# Mutating a minibinder against an Hpt domain protein

The target was an Hpt domain-containing protein from Balneolaceae.

Target sequence: MLKLDLSYLEDITGGDAEVIQEMLILFIEDIPQQISEIKEAIQGNNLEEMASHAHKLKPTLQYVGLSEAYEIVKNLEQIGKSGEGKENVKELFQKLERNSEEFMPVLKSHASSLD

Starting minibinder: SEARRRSRFAVDAEYLLRSNPDLRPLAEPFARIREKLFGGDSDEPLSPEERETFRAVIAAYRAAEQ

Predicted structure:
């Protein structure tokens, strides 16, 4: 059962529900866009672009406490920067996609509950 | 992303800080916090001082909504 950790957002906002909701809505828009860009980069054998989009996605995942997805994305970034471990990219991305199928409904549900 | 840089709260708060002399000293620190949180380039958490600033900005914004 997947669970968010919003303690960071609650701390920095002082628990302001409207600011937290606005940030979550921005993250909900950004996450699938960055995952799609990573997918396209992998399909095009463009490891530099893969690393760039993985880099941009990391802080978003960290802010909502999605540590499993964060570690996958960190690994994809590292592979794209070093060129080492390229054989693991496809499996890591498939794992990210499966993880996102679980966490995206949870993010959306929480954003809606703050209304 | 462009949407993240145009957060409604962040834009309105920036305007408030720059237009109110008592709050203006918070404008530059808040702009750096905006870039860190909404710019997409950093994965470092806000420092304790940055968190206090962010909370102070939110409080000022809520007070000004009247």
């Amino acid at each position: 059962m997947l669970k968010l950790d919003l303690s960071y957002l609650e701390d920095i906002t002082g628990g302001d529900a409207e600011v937290i909701q606005e940030m979550l809505i921005l993250f909900i828009e950004d996450i699938p866009q960055q995952i799609s860009e990573i997918k396209e980069a992998i399909q095009g054998n463009n490891l530099e672009e893969m690393a760039s989009h993985a880099h941009k996605l990391k802080p978003t995942l960290q802010y909502v406490g999605l540590s499993e997805a964060y570690e996958i994305v960190k690994n994809l970034e590292q592979i794209g920067k070093s060129g080492e471990g390229k054989e693991n990219v496809k499996e890591l991305f498939q794992k990210l996609e499966r993880n996102s199928e679980e966490f995206m409904p949870v993010l959306k549900s929480h954003a809606s509950s703050l209304d | 992303s462009e949407a993240r840089r145009r957060s409604r709260f962040a834009v309105d708060a920036e305007y408030l800080l720059r237009s109110n002399p008592d709050l203006r000293p918070l404008a530059e620190p808040f702009a750096r916090i905006r870039e860190k949180l909404f710019g997409g380039d950093s994965d470092e958490p806000l420092s304790p001082e940055e968190r206090e600033t962010f909370r102070a900005v939110i409080a000022a914004y809520r007070a000004a909504e009247q």

All structures and changes in binding described here were predicted computationally, and none was confirmed by measurement.

## Helix 3 and the loop before it

The first mutant combined E44D and F54L, and it ranked far worse than its parent, the starting design. In the parent, the binder's loop residue E44 had no steady contact with the target, while F54 in helix 3 packed against target I12. The mutant could not be placed reliably on the target. Leucine may have been too small to replace the aromatic ring, though the loop change could also have mattered.

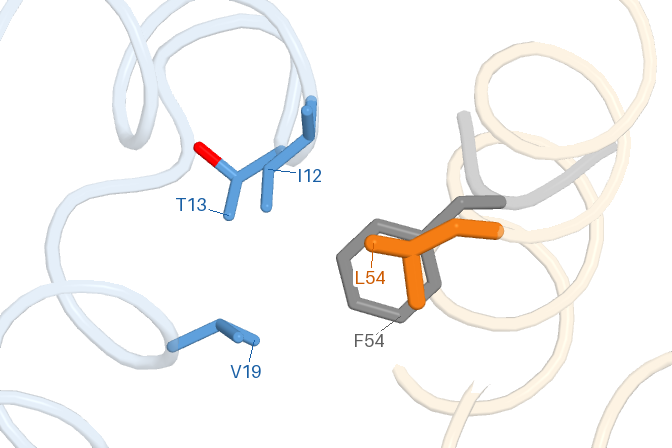
F54L beside target I12, T13 and V19, with the old side chain in gray, the new one in orange and target residues in blue. The close-ups each come from a single predicted structure, whose polar contacts are dashed; the discussion ignores those that don't recur across predictions.

F54I with I58N was predicted to destabilize the complex greatly. These neighbors on helix 3 had covered adjoining surfaces, F54 on target I12 and I58 on target T13, D16 and V19. No dependable pose emerged. Shrinking one hydrophobic side chain and making the other polar plausibly weakened the whole patch.

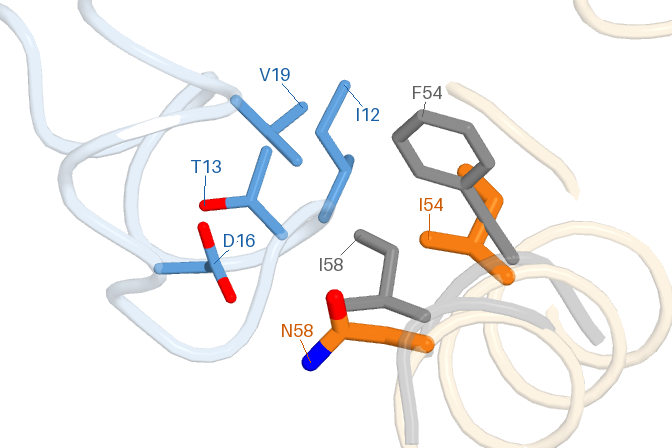
I58N and F54I overlaid on the parent's pose, near target I12, T13, D16 and V19.

For L46K with I58V, predicted affinity was much lower. The binder's L46 had packed on target I12 and made a backbone hydrogen bond to target Y8. Lysine could keep that bond in principle, but it brought a charge to a hydrophobic contact, while valine shortened position 58 by one carbon. The mutant's placement was too uncertain to separate these effects.

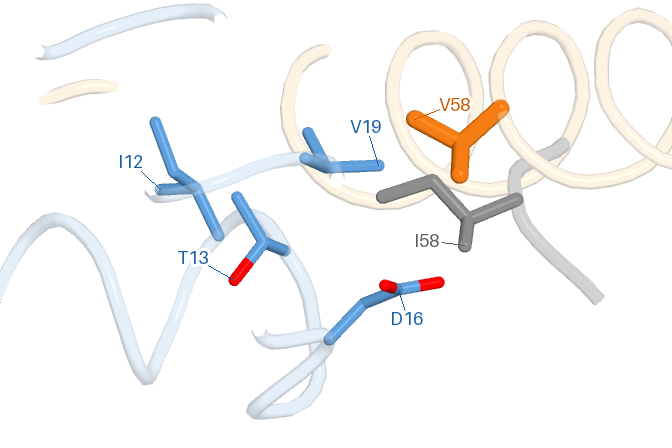
I58V with target I12, T13, D16 and V19.

R55K and I58M together ranked far below the parent. In helix 3, R55 had formed a salt bridge with target D11, hydrogen bonded to its backbone and rested against target G14. Lysine keeps the charge but lacks arginine's broad hydrogen-bonding group, and methionine is more flexible than isoleucine. Either might explain why no convincing complex was found.

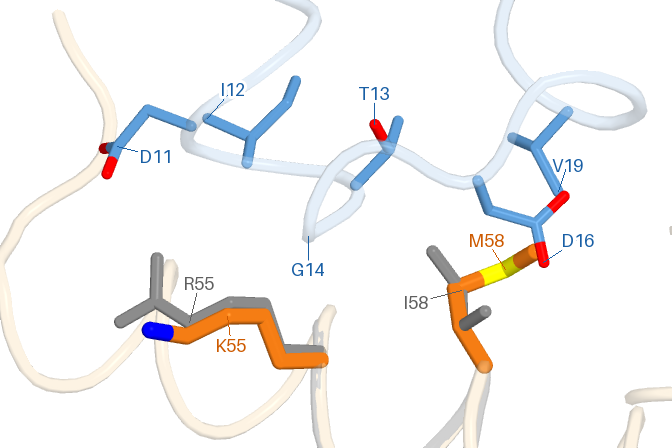
R55K and I58M on the parent's pose, with target D11, I12, T13, G14, D16 and V19.

Pairing F9L with R55I also lowered predicted affinity sharply. F9, in the binder's helix 1, had packed on target V19 and made a backbone hydrogen bond to target E22. Leucine offered less surface there, and isoleucine at 55 could not form a salt bridge with target D11. The binding mode was left unresolved.

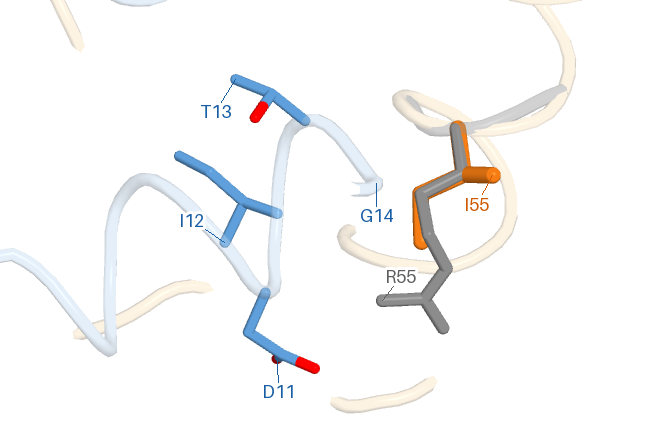
R55I superimposed on the parent's pose, beside target D11, I12, T13 and G14.

## Helix 1 and the surrounding contacts

The mutant carrying R8L and R51Q ranked worse than the parent. The backbone hydrogen bond from binder R8 to target E22 gave way to a glancing contact. In helix 3, Q51 still packed on target I12 but lost the arginine's contact with target Y8 and its salt bridge to target D11. Binder R4 also lost its packing on target F27 and its hydrogen bond to target T60, so a shift in helix 1 may have contributed.

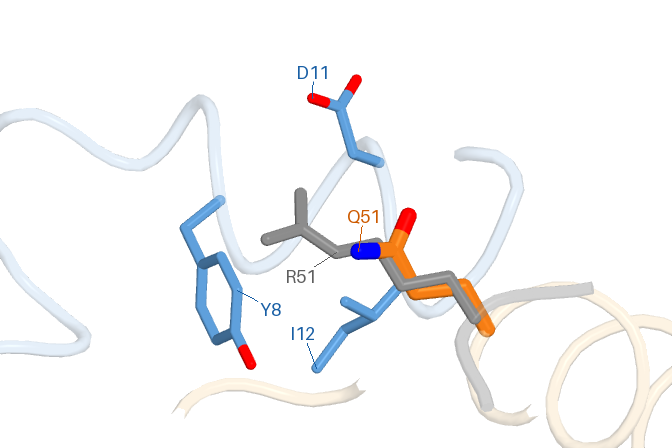
R51Q next to target Y8, D11 and I12.

R4Y plus F9V was predicted to be strongly destabilizing. The binder's R4 had packed on target F27 and D30, with a salt bridge to D30 and a hydrogen bond to target T60. Tyrosine removed the charge, and valine at 9 left much less side chain to reach target V19. With both helix 1 sites altered, the model found no trustworthy pose.

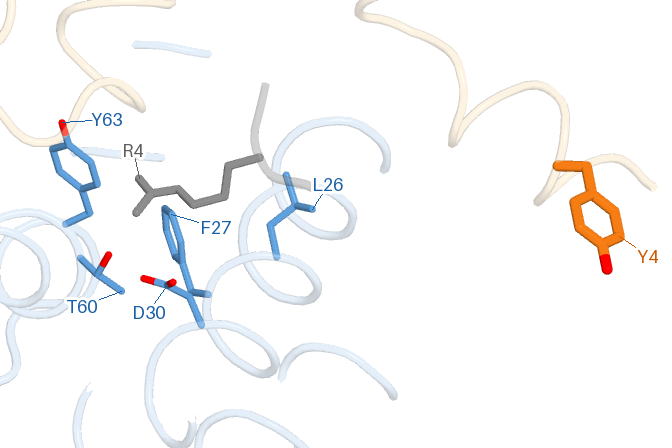
R4Y placed on the parent's pose, among target L26, F27, D30, T60 and Y63.

## Helix 2 together with helix 1

With R8K and L37Q, the ranking fell a long way. Binder R8 had bonded to target E22 through its backbone, which lysine could also supply. L37 in helix 2 had packed against target I12 and Y63, a largely hydrophobic setting where glutamine's polar amide may have been unwelcome. That remained an inference, since the mutant had no clear docking position.

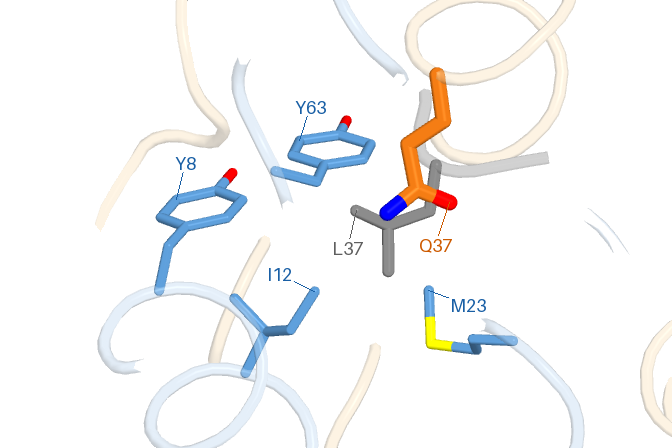
L37Q with target Y8, I12, M23 and Y63.

K36Y and L37I gave a much lower predicted affinity. In the parent, binder K36 made a backbone hydrogen bond to target Y63, right beside the L37 contact. The mutant's interface could not be resolved. Isoleucine branches close to the backbone and suits helices less well than leucine, so it or the bulky tyrosine might have disturbed this end of helix 2.

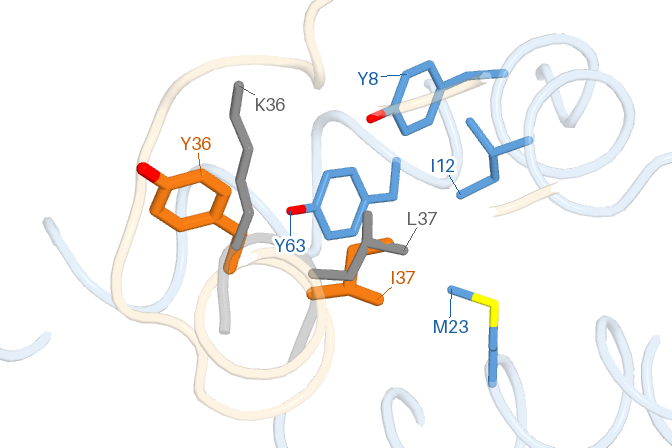
L37I and K36Y near target Y8, I12, M23 and Y63.

A10N accompanied by F38P ranked far worse. Binder A10 had only grazed target E22, whereas F38 in helix 2 lay against target M23 and L26. Proline removed that ring along with a backbone hydrogen-bond donor, making it the likelier reason that no credible pose appeared.

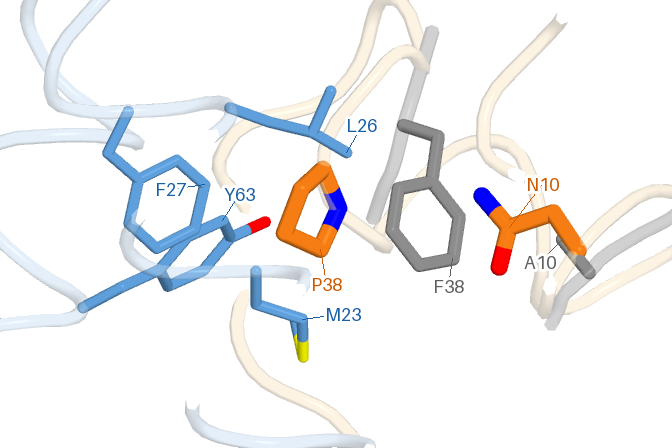
F38P and A10N overlaid on the parent's pose, with target M23, L26, F27 and Y63.

A large destabilization was predicted for F9W with F38A. Tryptophan enlarged the binder ring that had sat on target V19, while alanine removed the one on target M23 and L26. The mutant did not dock convincingly. Crowding at the first site and a cavity at the second were both possible.

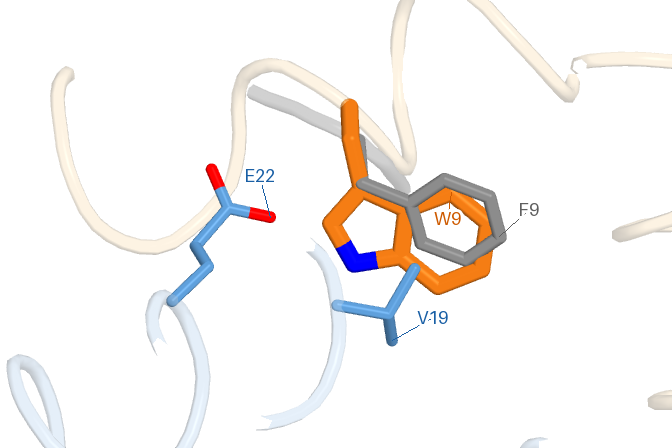
F9W on the parent's pose, beside target V19 and E22.

## Helices 3 and 1 along the target's acidic residues

R55F combined with I58L ranked well below the parent, by a wide margin. Phenylalanine could not reproduce the polar bonds from binder R55 to target D11, and leucine changed the shape of the side chain lying on target T13, D16 and V19. No reliable pose was obtained. Although every mutant at 55 had carried a second change, their pattern suggested a need for arginine specifically.

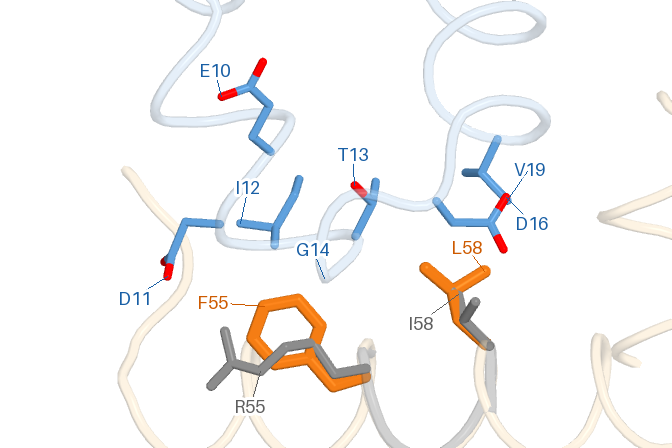
R55F and I58L superimposed on the parent's pose, with target E10, D11, I12, T13, G14, D16 and V19.

Predicted affinity dropped steeply with F9I and E65K. Binder E65, at the end of helix 3, had sat near the similarly charged target E18, so lysine might have relieved a repulsion. Any such benefit was invisible in a mutant with no settled pose. Leucine, valine, tryptophan and now isoleucine at 9 had all appeared in poorly ranked pairs, hinting that phenylalanine's shape suited target V19.

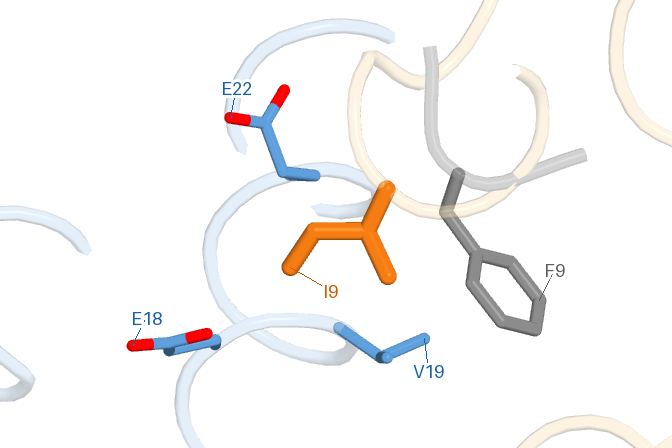
F9I near target E18, V19 and E22.

F54L with I58F was predicted to destabilize the complex severely. This moved the aromatic ring one turn along helix 3, from the site on target I12 to the site on target T13, D16 and V19. Both positions stayed hydrophobic, yet the binder could not be positioned with any certainty. Shape seemed to matter here as well as greasiness.

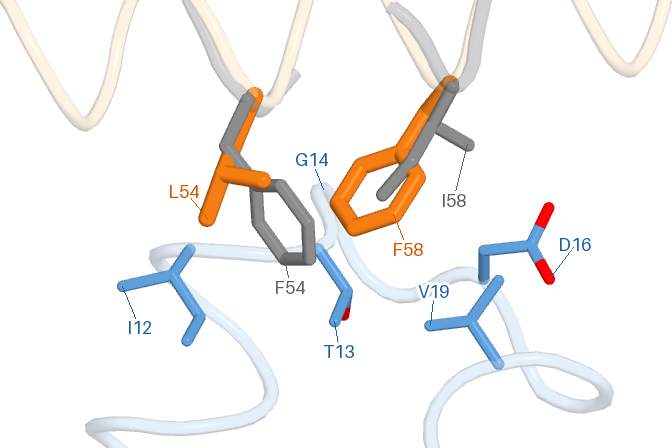
I58F and F54L laid over the parent's pose, with target I12, T13, G14, D16 and V19.

The S7R and R62K mutant ranked far worse. In helix 3, K62 kept the salt bridges to target D16 and E18 but lost the arginine's packing on E18. In helix 1, position 7 exchanged a hydrogen bond to target E22 for a salt bridge to target E29.

Other contacts moved too. Binder R6 gained packing on target I25, F38 reached target F27, and G40 made a backbone hydrogen bond to target H55, while binder R4 lost its links to target F27, D30 and T60. The new contacts apparently did not compensate for the rearrangement.

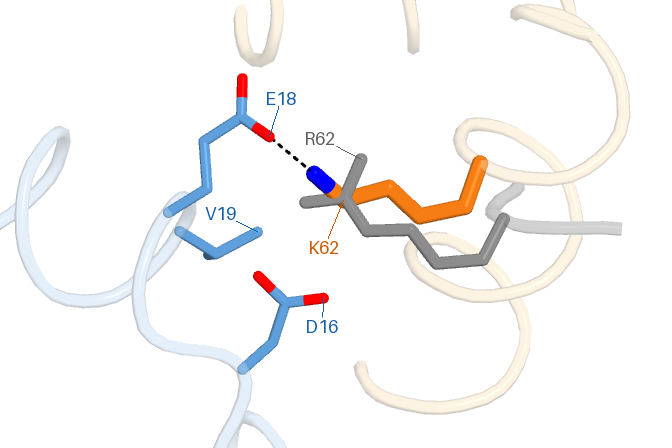
R62K with target D16, E18 and V19.

## The loop and its flanking helices

E35R with P45L ranked better than the starting design. Position 35 in helix 2 had no steady target contact before or after. In the loop, P45 had packed only on target Y8, whereas L45 also reached target Q62 and Y63. The longer hydrophobic side chain plausibly bridged these surfaces, though an indirect effect of R35 could not be excluded. Binder R4 lost its packing on target F27. Both mutations were carried forward into the new parent.

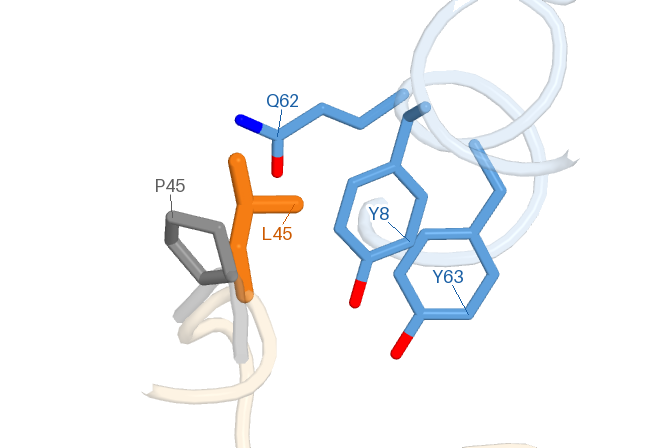
P45L among target Y8, Q62 and Y63.

For L45P with F54L, predicted affinity was far lower than that of the new parent. Restoring proline took away the leucine that had spanned target Y8, Q62 and Y63, and no dependable pose remained. The starting design had docked with P45, however, so suspicion fell on losing the F54 ring from target I12, a change shared with earlier poorly ranked mutants.

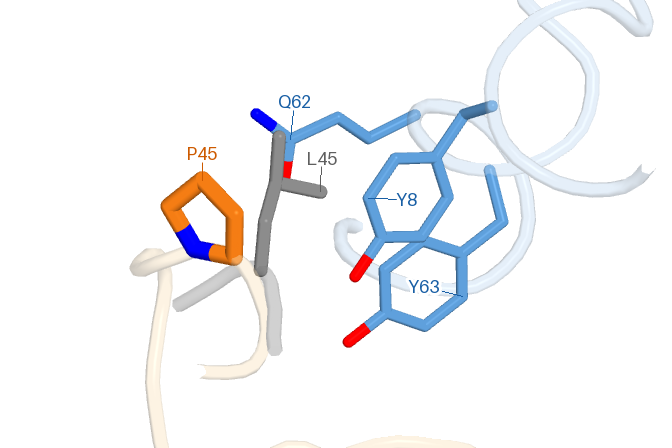
L45P beside target Y8, Q62 and Y63.

L37A together with R51A was predicted to stabilize the complex. The parent's L37 had packed on target I12, M23 and Y63, while A37 only brushed M23 and Y63. A51 kept its contact with target I12 but gave up target Y8 and the salt bridge to target D11.

Elsewhere, binder F54 gained packing on target T13 and V19. Binder D43 traded a salt bridge to target K58 for a hydrogen bond to target H55, and binder K36 lost its backbone bond to target Y63. The smaller side chains may have let F54 settle more fully against the target, but neither was tested alone. Their ranking also suggested that the earlier results with Q37, I37 and Q51 were not simply due to losing the original contacts. Both alanines were kept.

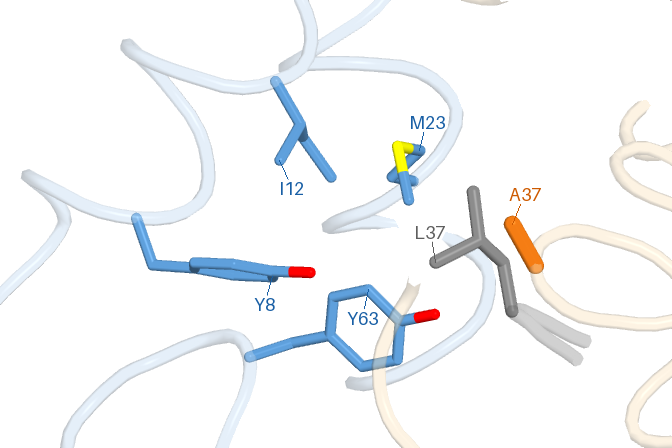
L37A with target Y8, I12, M23 and Y63.

## The assembled interface

The best design overall carried E35R, L37A, P45L and R51A. It ranked far better than the start, and its interface was predicted with confidence.

Final sequence: SEARRRSRFAVDAEYLLRSNPDLRPLAEPFARIRRKAFGGDSDELLSPEEAETFRAVIAAYRAAEQ

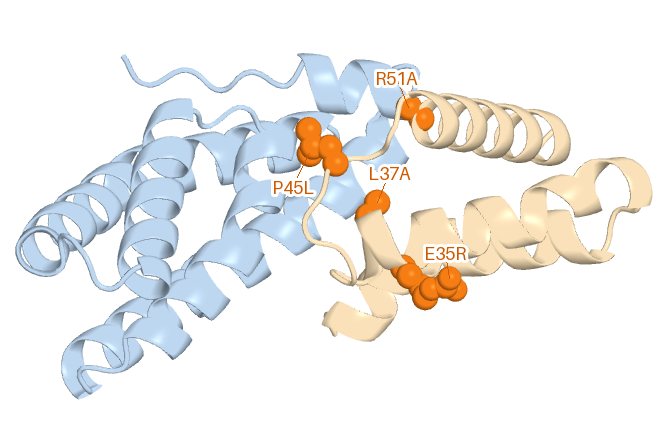
The whole final complex, with the target in pale blue, the binder in pale orange and side chains that differ from the start as orange spheres.

## What this target wants from a binder

The predictions favored close hydrophobic packing around target I12, V19 and M23. Binder F54 touched all of these and target T13, supported by L46 on target I12, I58 on target T13, D16 and V19, F9 on target V19, and F38 on target M23 and L26. The preferred side chains were phenylalanine at 9, 38 and 54, isoleucine at 58, and leucine at 46. Another leucine, at 45, extended the interface across target Y8, Q62 and Y63.

Around this core, the models favored arginines facing acidic residues: binder R55 at target D11, and R62 at target D16 and E18. Small side chains at binder positions 37 and 51 worked well as a pair. Binder R4's original contacts were absent from the final interface, and like charges remained between binder E2 and target E29 and between binder E65 and target E18.

Every mutant changed two residues, so these preferences are inferences. With that caution, the predictions argue against reshaping the core side chains, putting polar groups into the hydrophobic patch, placing proline at 38, or assuming that lysine can stand in for arginine.